A binder at this site had to cover a greasy patch of valine, leucine and isoleucine while getting along with the acidic and basic side chains around it. The site lay mostly on helices, with a short adjoining loop, in a DUF6884 domain-containing protein from Thermoactinomyces, and the binder was a nanobody. All structures and outcomes here reflect how a structure prediction model saw the interface, and none was measured in a lab.

Target: MKIAFVSCSKMKREIRCPACEMFTSALFRKAFSYCKDHYDQVYILSAHYGLLHEKQMIAPFDRAMRQLSASQRRDWAVRVHIQLLDQLRKQSIAWEEIELVAFYAGEDYRTFLIELFPETIPVVVPLAGLPIGKQLRFFKEQGY

Starting nanobody: EVQLVESGGGLVQAGGSLRLSCVASGITISKSLLAWYRQPPGNERDWVATIYFDATYYADSVKGRFTVSRDNAKNTLYLQMNSLEPEDTATYYCWDIKKEIWGQGTLVTVSS

In silico complex, binder last:
């Protein structure tokens, strides 16, 4: 089983809606659509909510990861990890069934979270080091 | 070679306290991602608490009553349980998340 994490965007709707519909930036929408087609599970990373399932009903919020200290980002990463374990348990997916985790998220979202995965699980950051324009081009070239 | 051994469980009356211990070998507990889980009779394991470096995290059901801590010199994780309720009856496990290793568990029974 392959899992993808997509960071949310600053651009948001102003009403309560499913998480996958809340974030309106082109980068988020393309990354989320791409990951839905290429991974078995896709989760959204939110500075406010932590780990979001795509159908989870959420309200808009104004909080960014760059506003958090390193200690707060580490705390956030642990909470996301606990939420992930709970999500997998609810779906009867054993932790050992995970073949790969992929991050479509900036360093402030992924750095401490990557550290929490077992050494037996490969972690990839497919678009690491690419500026936003080149990330958008990658998705456009893939038909997104 | 990595082992986690829980102890300190037993029978206690509601409102009482217990301290559980988890002695680790083959890992350095001070930098490990460690958790306490519990399995009530006939139910699945539920998350109780997590410790990572100096930060601690608790399930809502135990917040304010349970405290996780460690003694780095003894390579031992603790769970101090206060104001125990019958719903806290379970087998308690420590877990090294990154090594994917569970202890054998210690039974806590809370009588009314």
């Amino acid at each position: 089983m392959k899992i993808a994490f997509v960071s949310c965007s600053k651009m948001k709707r102003e009403i309560r809606c499913p998480a996958c519909e809340m974030f309106t930036s082109a980068l988020f929408r393309k990354a989320f659509s791409y990951c839905k087609d290429h991974y078995d599970q896709v989760y959204i990373l939110s500075a406010h909510y932590g780990l979001l399932h795509e159908k989870q009903m959420i309200a808009p919020f104004d909080r960014a990861m760059r506003q958090l200290s390193a200690s707060q980002r580490r705390d956030w990463a642990v909470r996301v990890h606990i939420q992930l374990l709970d999500q997998l348990r609810k779906q009867s997916i054993a932790w050992e069934e995970i073949e790969l985790v992929a991050f479509y998220a900036g360093e402030d979202y992924r750095t401490f979270l990557i550290e929490l995965f077992p050494e037996t699980i490969p972690v990839v950051v497919p678009l690491a080091g690419l500026p936003i324009g080149k990330q958008l081009r990658f998705f456009k070239e893939q038909g997104y | 070679e990595v082992q986690l051994v829980e102890s300190g469980g037993g029978l206690v009356q509601a409102g009482g306290s217990l301290r559980l211990s988890c002695v680790a070998s083959g890992i350095t507990i001070s930098k490990s991602l460690l958790a306490w889980y519990r399995q009530p009779p006939g139910n699945e394991r539920d998350w109780v608490a997590t410790i990572y470096f100096d930060a601690t995290y608790y399930a809502d059901s135990v917040k304010g009553r349970f405290t996780v801590s460690r003694d780095n010199a003894k390579n031992t994780l603790y769970l101090q349980m206060n104001s125990l309720e019958p719903e806290d009856t379970a087998t308690y496990y420590c877990w090294d998340i990154k090594k994917e290793i569970w202890g054998q568990g210690t039974l806590v029974t809370v009588s009314s």

Numbering runs sequentially along each chain, without an antibody scheme. Residues belong to the nanobody unless marked as the target's.

At the start, CDR2 lay against the helices through Y52 and Y57, framework W47 rested on target I82, and L33 in CDR1 touched target L116. In CDR3, W95 and I97 met target L85 and H81, while K98 and E100 reached toward the loop. Each step mutated the best design so far, called the reference, and was compared with it.

Step 1 made K98R in CDR3, and computed binding stayed about the same. The lysine had hydrogen-bonded to the backbone of target E115. Arginine kept that bond, leaned on target E115 and L116, and formed a salt bridge with target E119. The added contacts brought no clear gain, and the mutation was not kept.

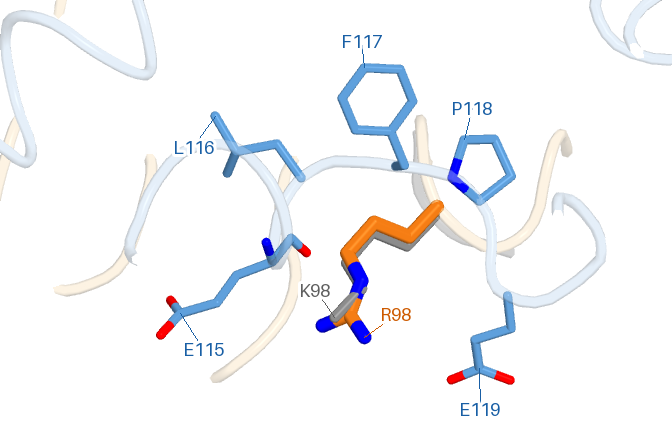
K98R beside target E115, L116 and E119, with the old side chain in gray, the new one in orange and target residues in blue. Only one of the repeated predictions is pictured each time, with dashes for its possible hydrogen bonds; the description keeps to bonds found in a majority of the models.

Step 2 introduced Y52K in CDR2, which ranked far lower. The tyrosine had lain against target R74, V78 and L116 and hydrogen-bonded to target E115. Lysine could in principle pair with that glutamate, but the complex could no longer be placed reliably. A thin, charged chain was probably a poor substitute for a broad ring on this partly nonpolar surface.

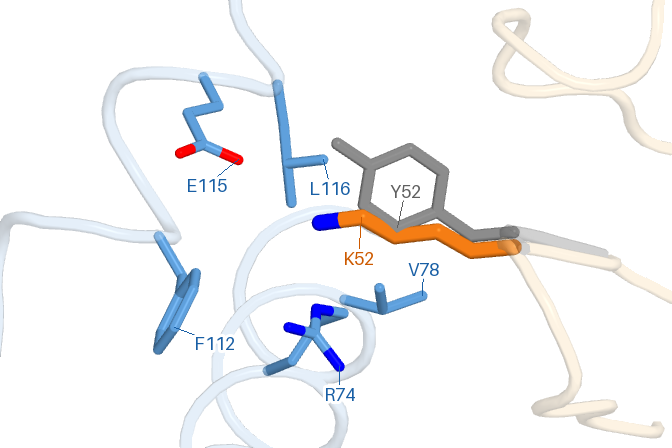
Y52K laid onto the earlier pose, with target R74, V78, E115 and L116.

Step 3 tried Y52L, and the calculation strongly disfavored it. Leucine offered a nonpolar partner for target V78 and L116, yet no dependable pose emerged. Together with the lysine result, this suggested that tyrosine's flat shape, reach or hydroxyl mattered beyond simple greasiness.

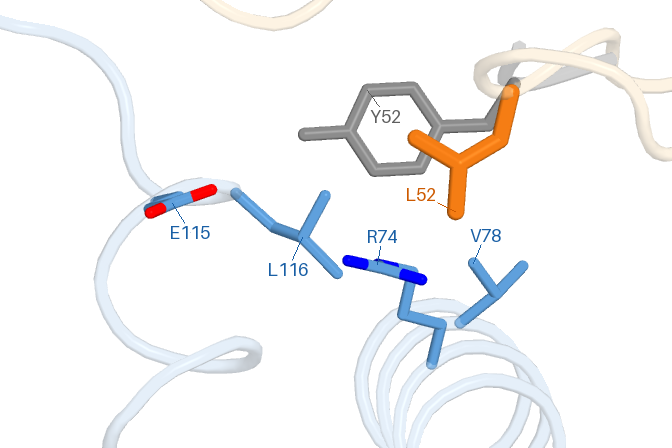
Y52L near target R74, V78, E115 and L116.

Step 4 combined Y52E+Y57F+I97S and was predicted to diminish binding greatly. It put an acid where Y52 had faced target E115, removed the hydroxyl that linked Y57 to target D75, and shrank the side chain resting on target H81. The binding mode became uncertain. Losing Y52 might have been enough, though the three effects could not be separated.

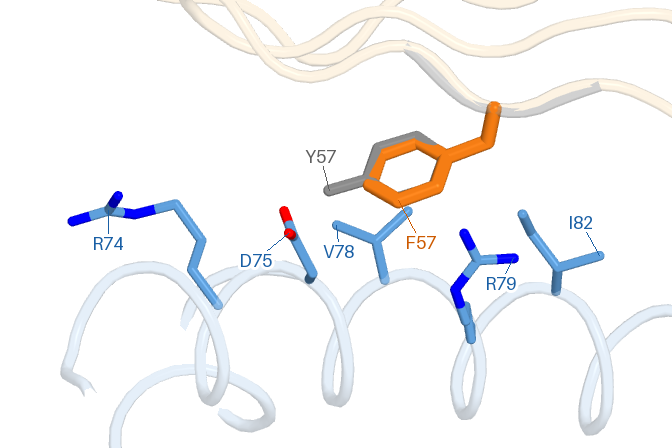
Y57F laid onto the earlier pose, with target D75, V78 and R79.

With A55D+Y57I+K98W in step 5, computed binding fell sharply. A55 had only grazed target D75, so an aspartate there risked repulsion. Isoleucine replaced the ring lying along target D75, V78 and R79, and tryptophan put bulk where K98 had bonded to the target backbone. Without a trustworthy pose, these remained possible causes, and the starting design stayed the reference.

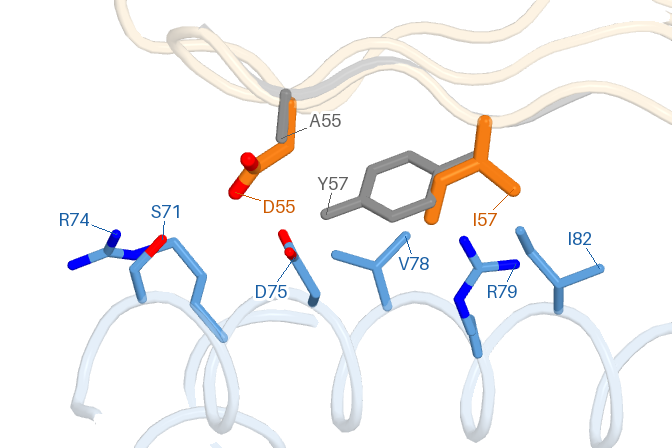
Y57I+A55D laid onto the earlier pose, with target S71, D75, V78 and R79.

Step 6 made F53W+K98R+E100N, which ranked far higher and became the reference. E100 had sat close to the like-charged target E96. Neutral N100 hydrogen-bonded to that residue instead, giving up a bond to target T120 but staying against target W95 and P118. R98 now bonded to the backbone of target F117 and made a backbone-to-backbone bond with target E119. In CDR2, W53 brushed target E115, where F53 had brushed target R74. Elsewhere, L33 shifted from target L116 to E115, E44 met target R89, and the nanobody's W95 reached target H81. Relief of charge repulsion was a plausible contributor, particularly since K98R alone had changed little, but the gain belonged to the trio.

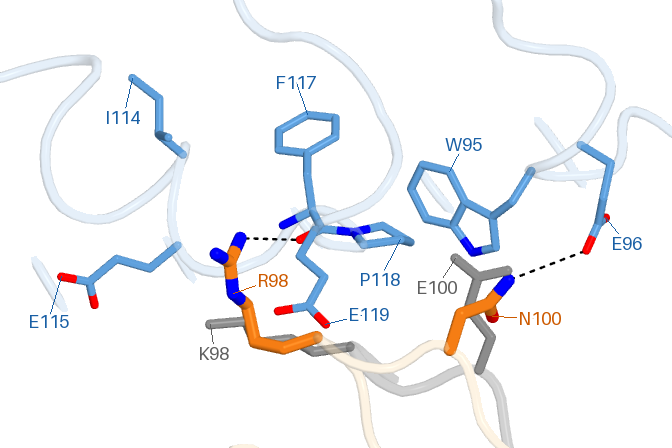
K98R+E100N with target W95, E96, F117, P118 and E119.

Step 7, Y57A+K99R, was computed to be highly unfavorable. Alanine lost the tyrosine's hold on target D75 and hardly reached target V78. In CDR3, arginine kept the charge of K99 but lost its salt bridge to target E119. Small gains elsewhere, including a hydrogen bond from D54 to target S71, apparently could not offset the weakening at both ends of the interface.

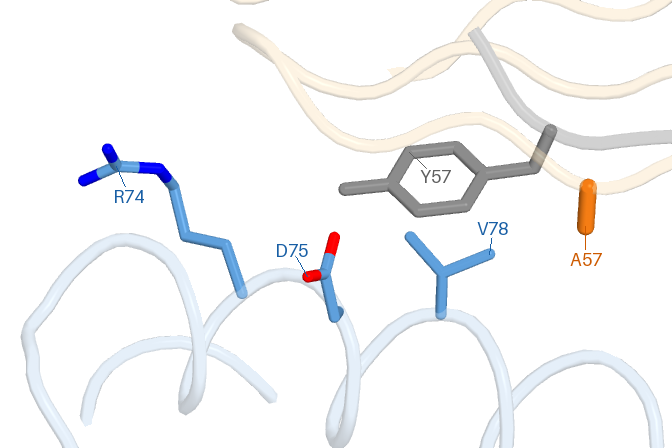
Y57A beside target R74, D75 and V78.

Step 8 paired Y57F+N100Q and ranked far below the reference. Both mutations looked conservative: one removed the hydroxyl bonded to target D75, and the other lengthened the amide bonded to target E96. Even so, the prediction settled on no reliable arrangement, leaving it unclear which mutation was responsible.

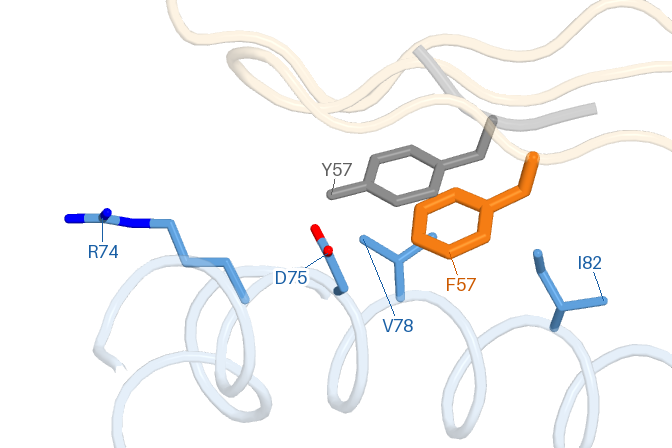
Y57F near target R74, D75, V78 and I82.

In step 9, I97K+N100I was predicted to diminish binding severely. I97 had nestled against target H81 and L116, an awkward place for a charge, and isoleucine at 100 could not repeat the side-chain hydrogen bond to target E96. Swapping polar and nonpolar character plausibly mismatched both spots, although the pose was too uncertain to show it.

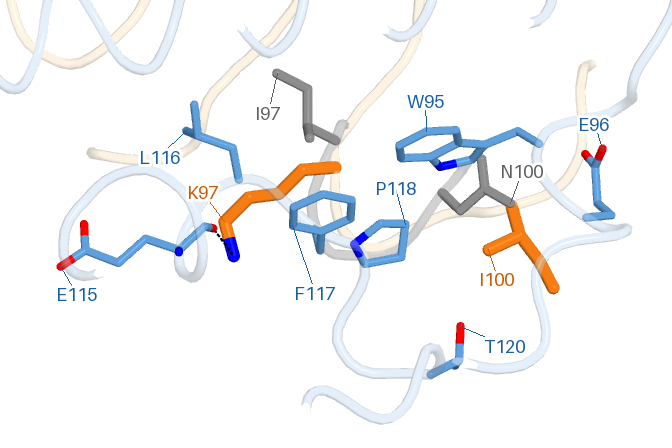
I97K+N100I with target W95, E96, L116 and P118.

Step 10 made Y57M alone, and computed binding went up. Methionine kept the packing on target D75 and V78 without the tyrosine's hydrogen bond, while W53 gained a hydrogen bond to target E115. Position 57 therefore needed neither a ring nor a hydroxyl, so the lost bond was not a sufficient explanation for the Y57F steps. A long, flexible chain may have fitted the helix more easily. This design became the reference.

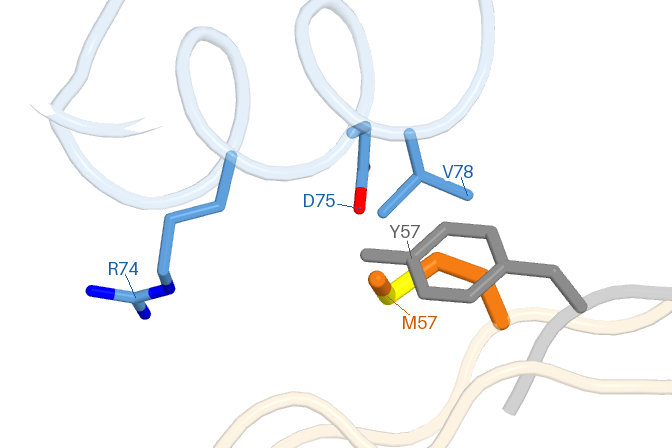
Y57M beside target R74, D75 and V78.

Step 11 tested A55V, which the calculation neither favored nor disfavored. Alanine had made no consistent contact in this reference, whereas valine touched target S71 and D75. Y52 also packed against target E115 and D54 bonded to target S71, but W53 lost its bond to target E115. The changes may have offset one another, and A55 was retained.

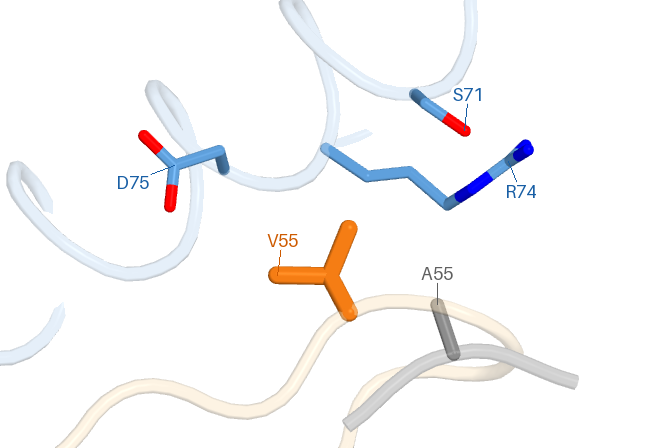
A55V near target S71, R74 and D75.

Step 12 combined L33G+M57K, which was predicted to boost binding and was carried forward. Lysine, long and flexible like methionine, lay along target D75, V78, R79 and I82 and added a salt bridge to target D75. Glycine gave up the contact L33 had made with target E115, and the CDR2 rings rearranged. W53 traded its hydrogen bond for packing on target V78 and L116, and Y52 left target R74 for E115. E44 also lost touch with target R89. Either the new charge pair or the room freed at 33 could have helped, since neither was tested alone.

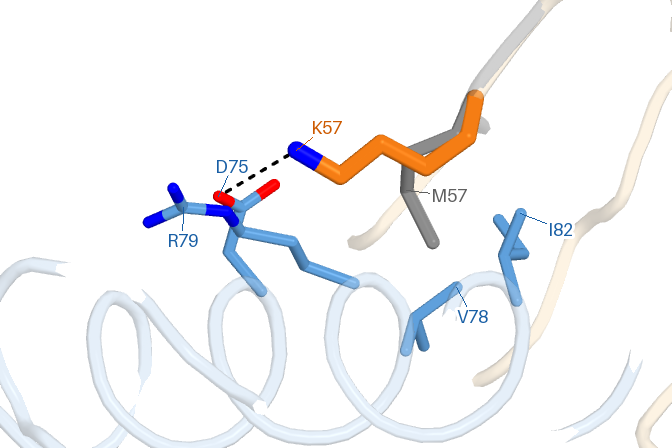
M57K with the old binder laid onto the new pose, near target D75, V78, R79 and I82.

Step 13, D54Y+K99E, sent computed binding steeply down. D54 in CDR2 had hydrogen-bonded to target S71 and formed a salt bridge with target R74, while K99 had paired with target E119. The mutations removed one complementary charge and reversed the other, a likely reason why no convincing pose remained.

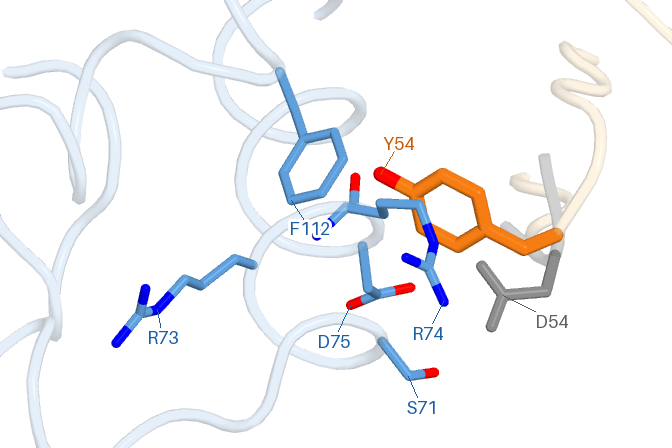
D54Y laid onto the earlier pose, with target S71, R74 and D75.

Step 14 made T50G+Y52R+I97F and was heavily disfavored by the calculation. Glycine removed the side chain by which T50 in CDR2 touched target V78, arginine replaced the ring on target E115 and L116, and phenylalanine added bulk beside target H81 and L116. The complex had no well-defined placement. This fitted the earlier losses at 52 without establishing the effect of the other mutations.

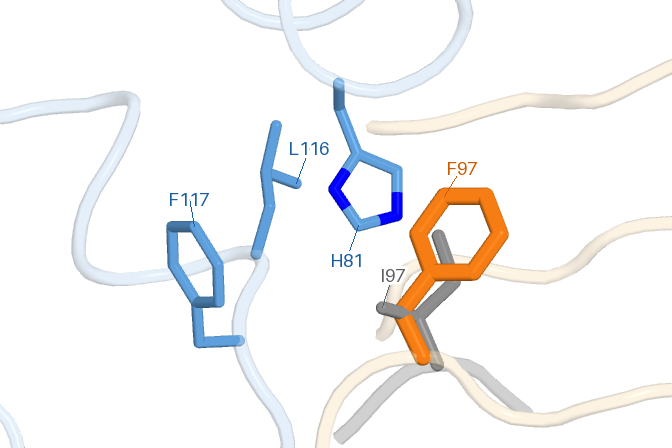
I97F near target H81, L116 and F117.

Step 15 introduced W95R+R98N in CDR3, which ranked much lower. The nanobody's W95 had packed against target H81, L85 and W95, and R98 had gripped the target loop. The variant bound in a different pose in the model, with R95 paired to target D75 but close to the like-charged target R79, and N98 bonded to target D86. These polar contacts apparently did not replace the original packing and backbone bonds.

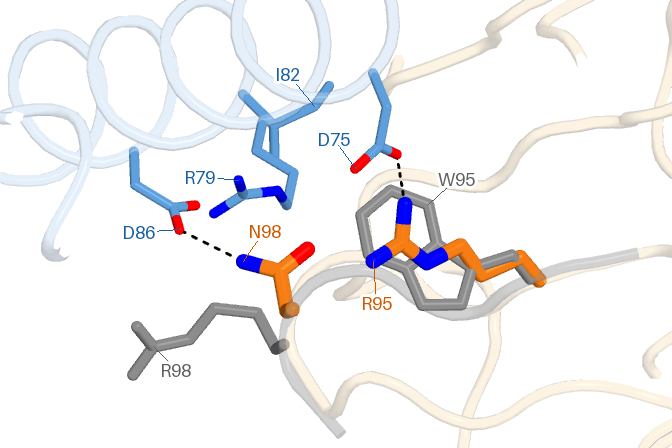
W95R+R98N with the old binder laid onto the new pose, near target D75, R79 and D86.

The best design overall came from step 12. It differed from the start by L33G+F53W+Y57K+K98R+E100N, ranked far higher, and had a confidently predicted interface.

Final nanobody: EVQLVESGGGLVQAGGSLRLSCVASGITISKSGLAWYRQPPGNERDWVATIYWDATKYADSVKGRFTVSRDNAKNTLYLQMNSLEPEDTATYYCWDIRKNIWGQGTLVTVSS

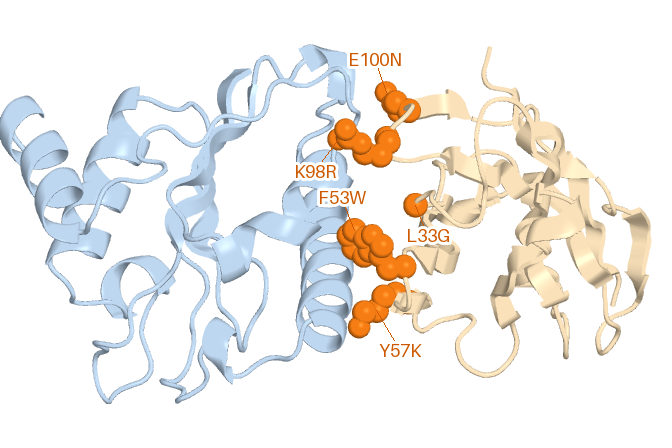
The whole final complex, with the target in pale blue, the nanobody in pale orange and side chains that differ from the start as orange spheres.

For this target, the predictions favored aromatic cover over target V78 and L116, supplied by Y52 and W53, with W47, the nanobody's W95 and I97 extending the nonpolar contact across target I82, L85 and H81. At 57 they favored a long, flexible side chain, either methionine or, alongside G33, a lysine paired with target D75. Around this core, the preferred design matched D54 to target R74, K99 to target E119, R98 to the target's loop backbone and a neutral N100 to target E96.

The clearest thing to avoid was replacing Y52, where both single substitutions were strongly disfavored. Evidence from combined mutations also argued, less directly, against charges at 95 or 97, shrinking 57 to alanine, breaking the outer salt bridges and leaving an acid at 100. Extra contacts from K98R or A55V alone brought no predicted benefit.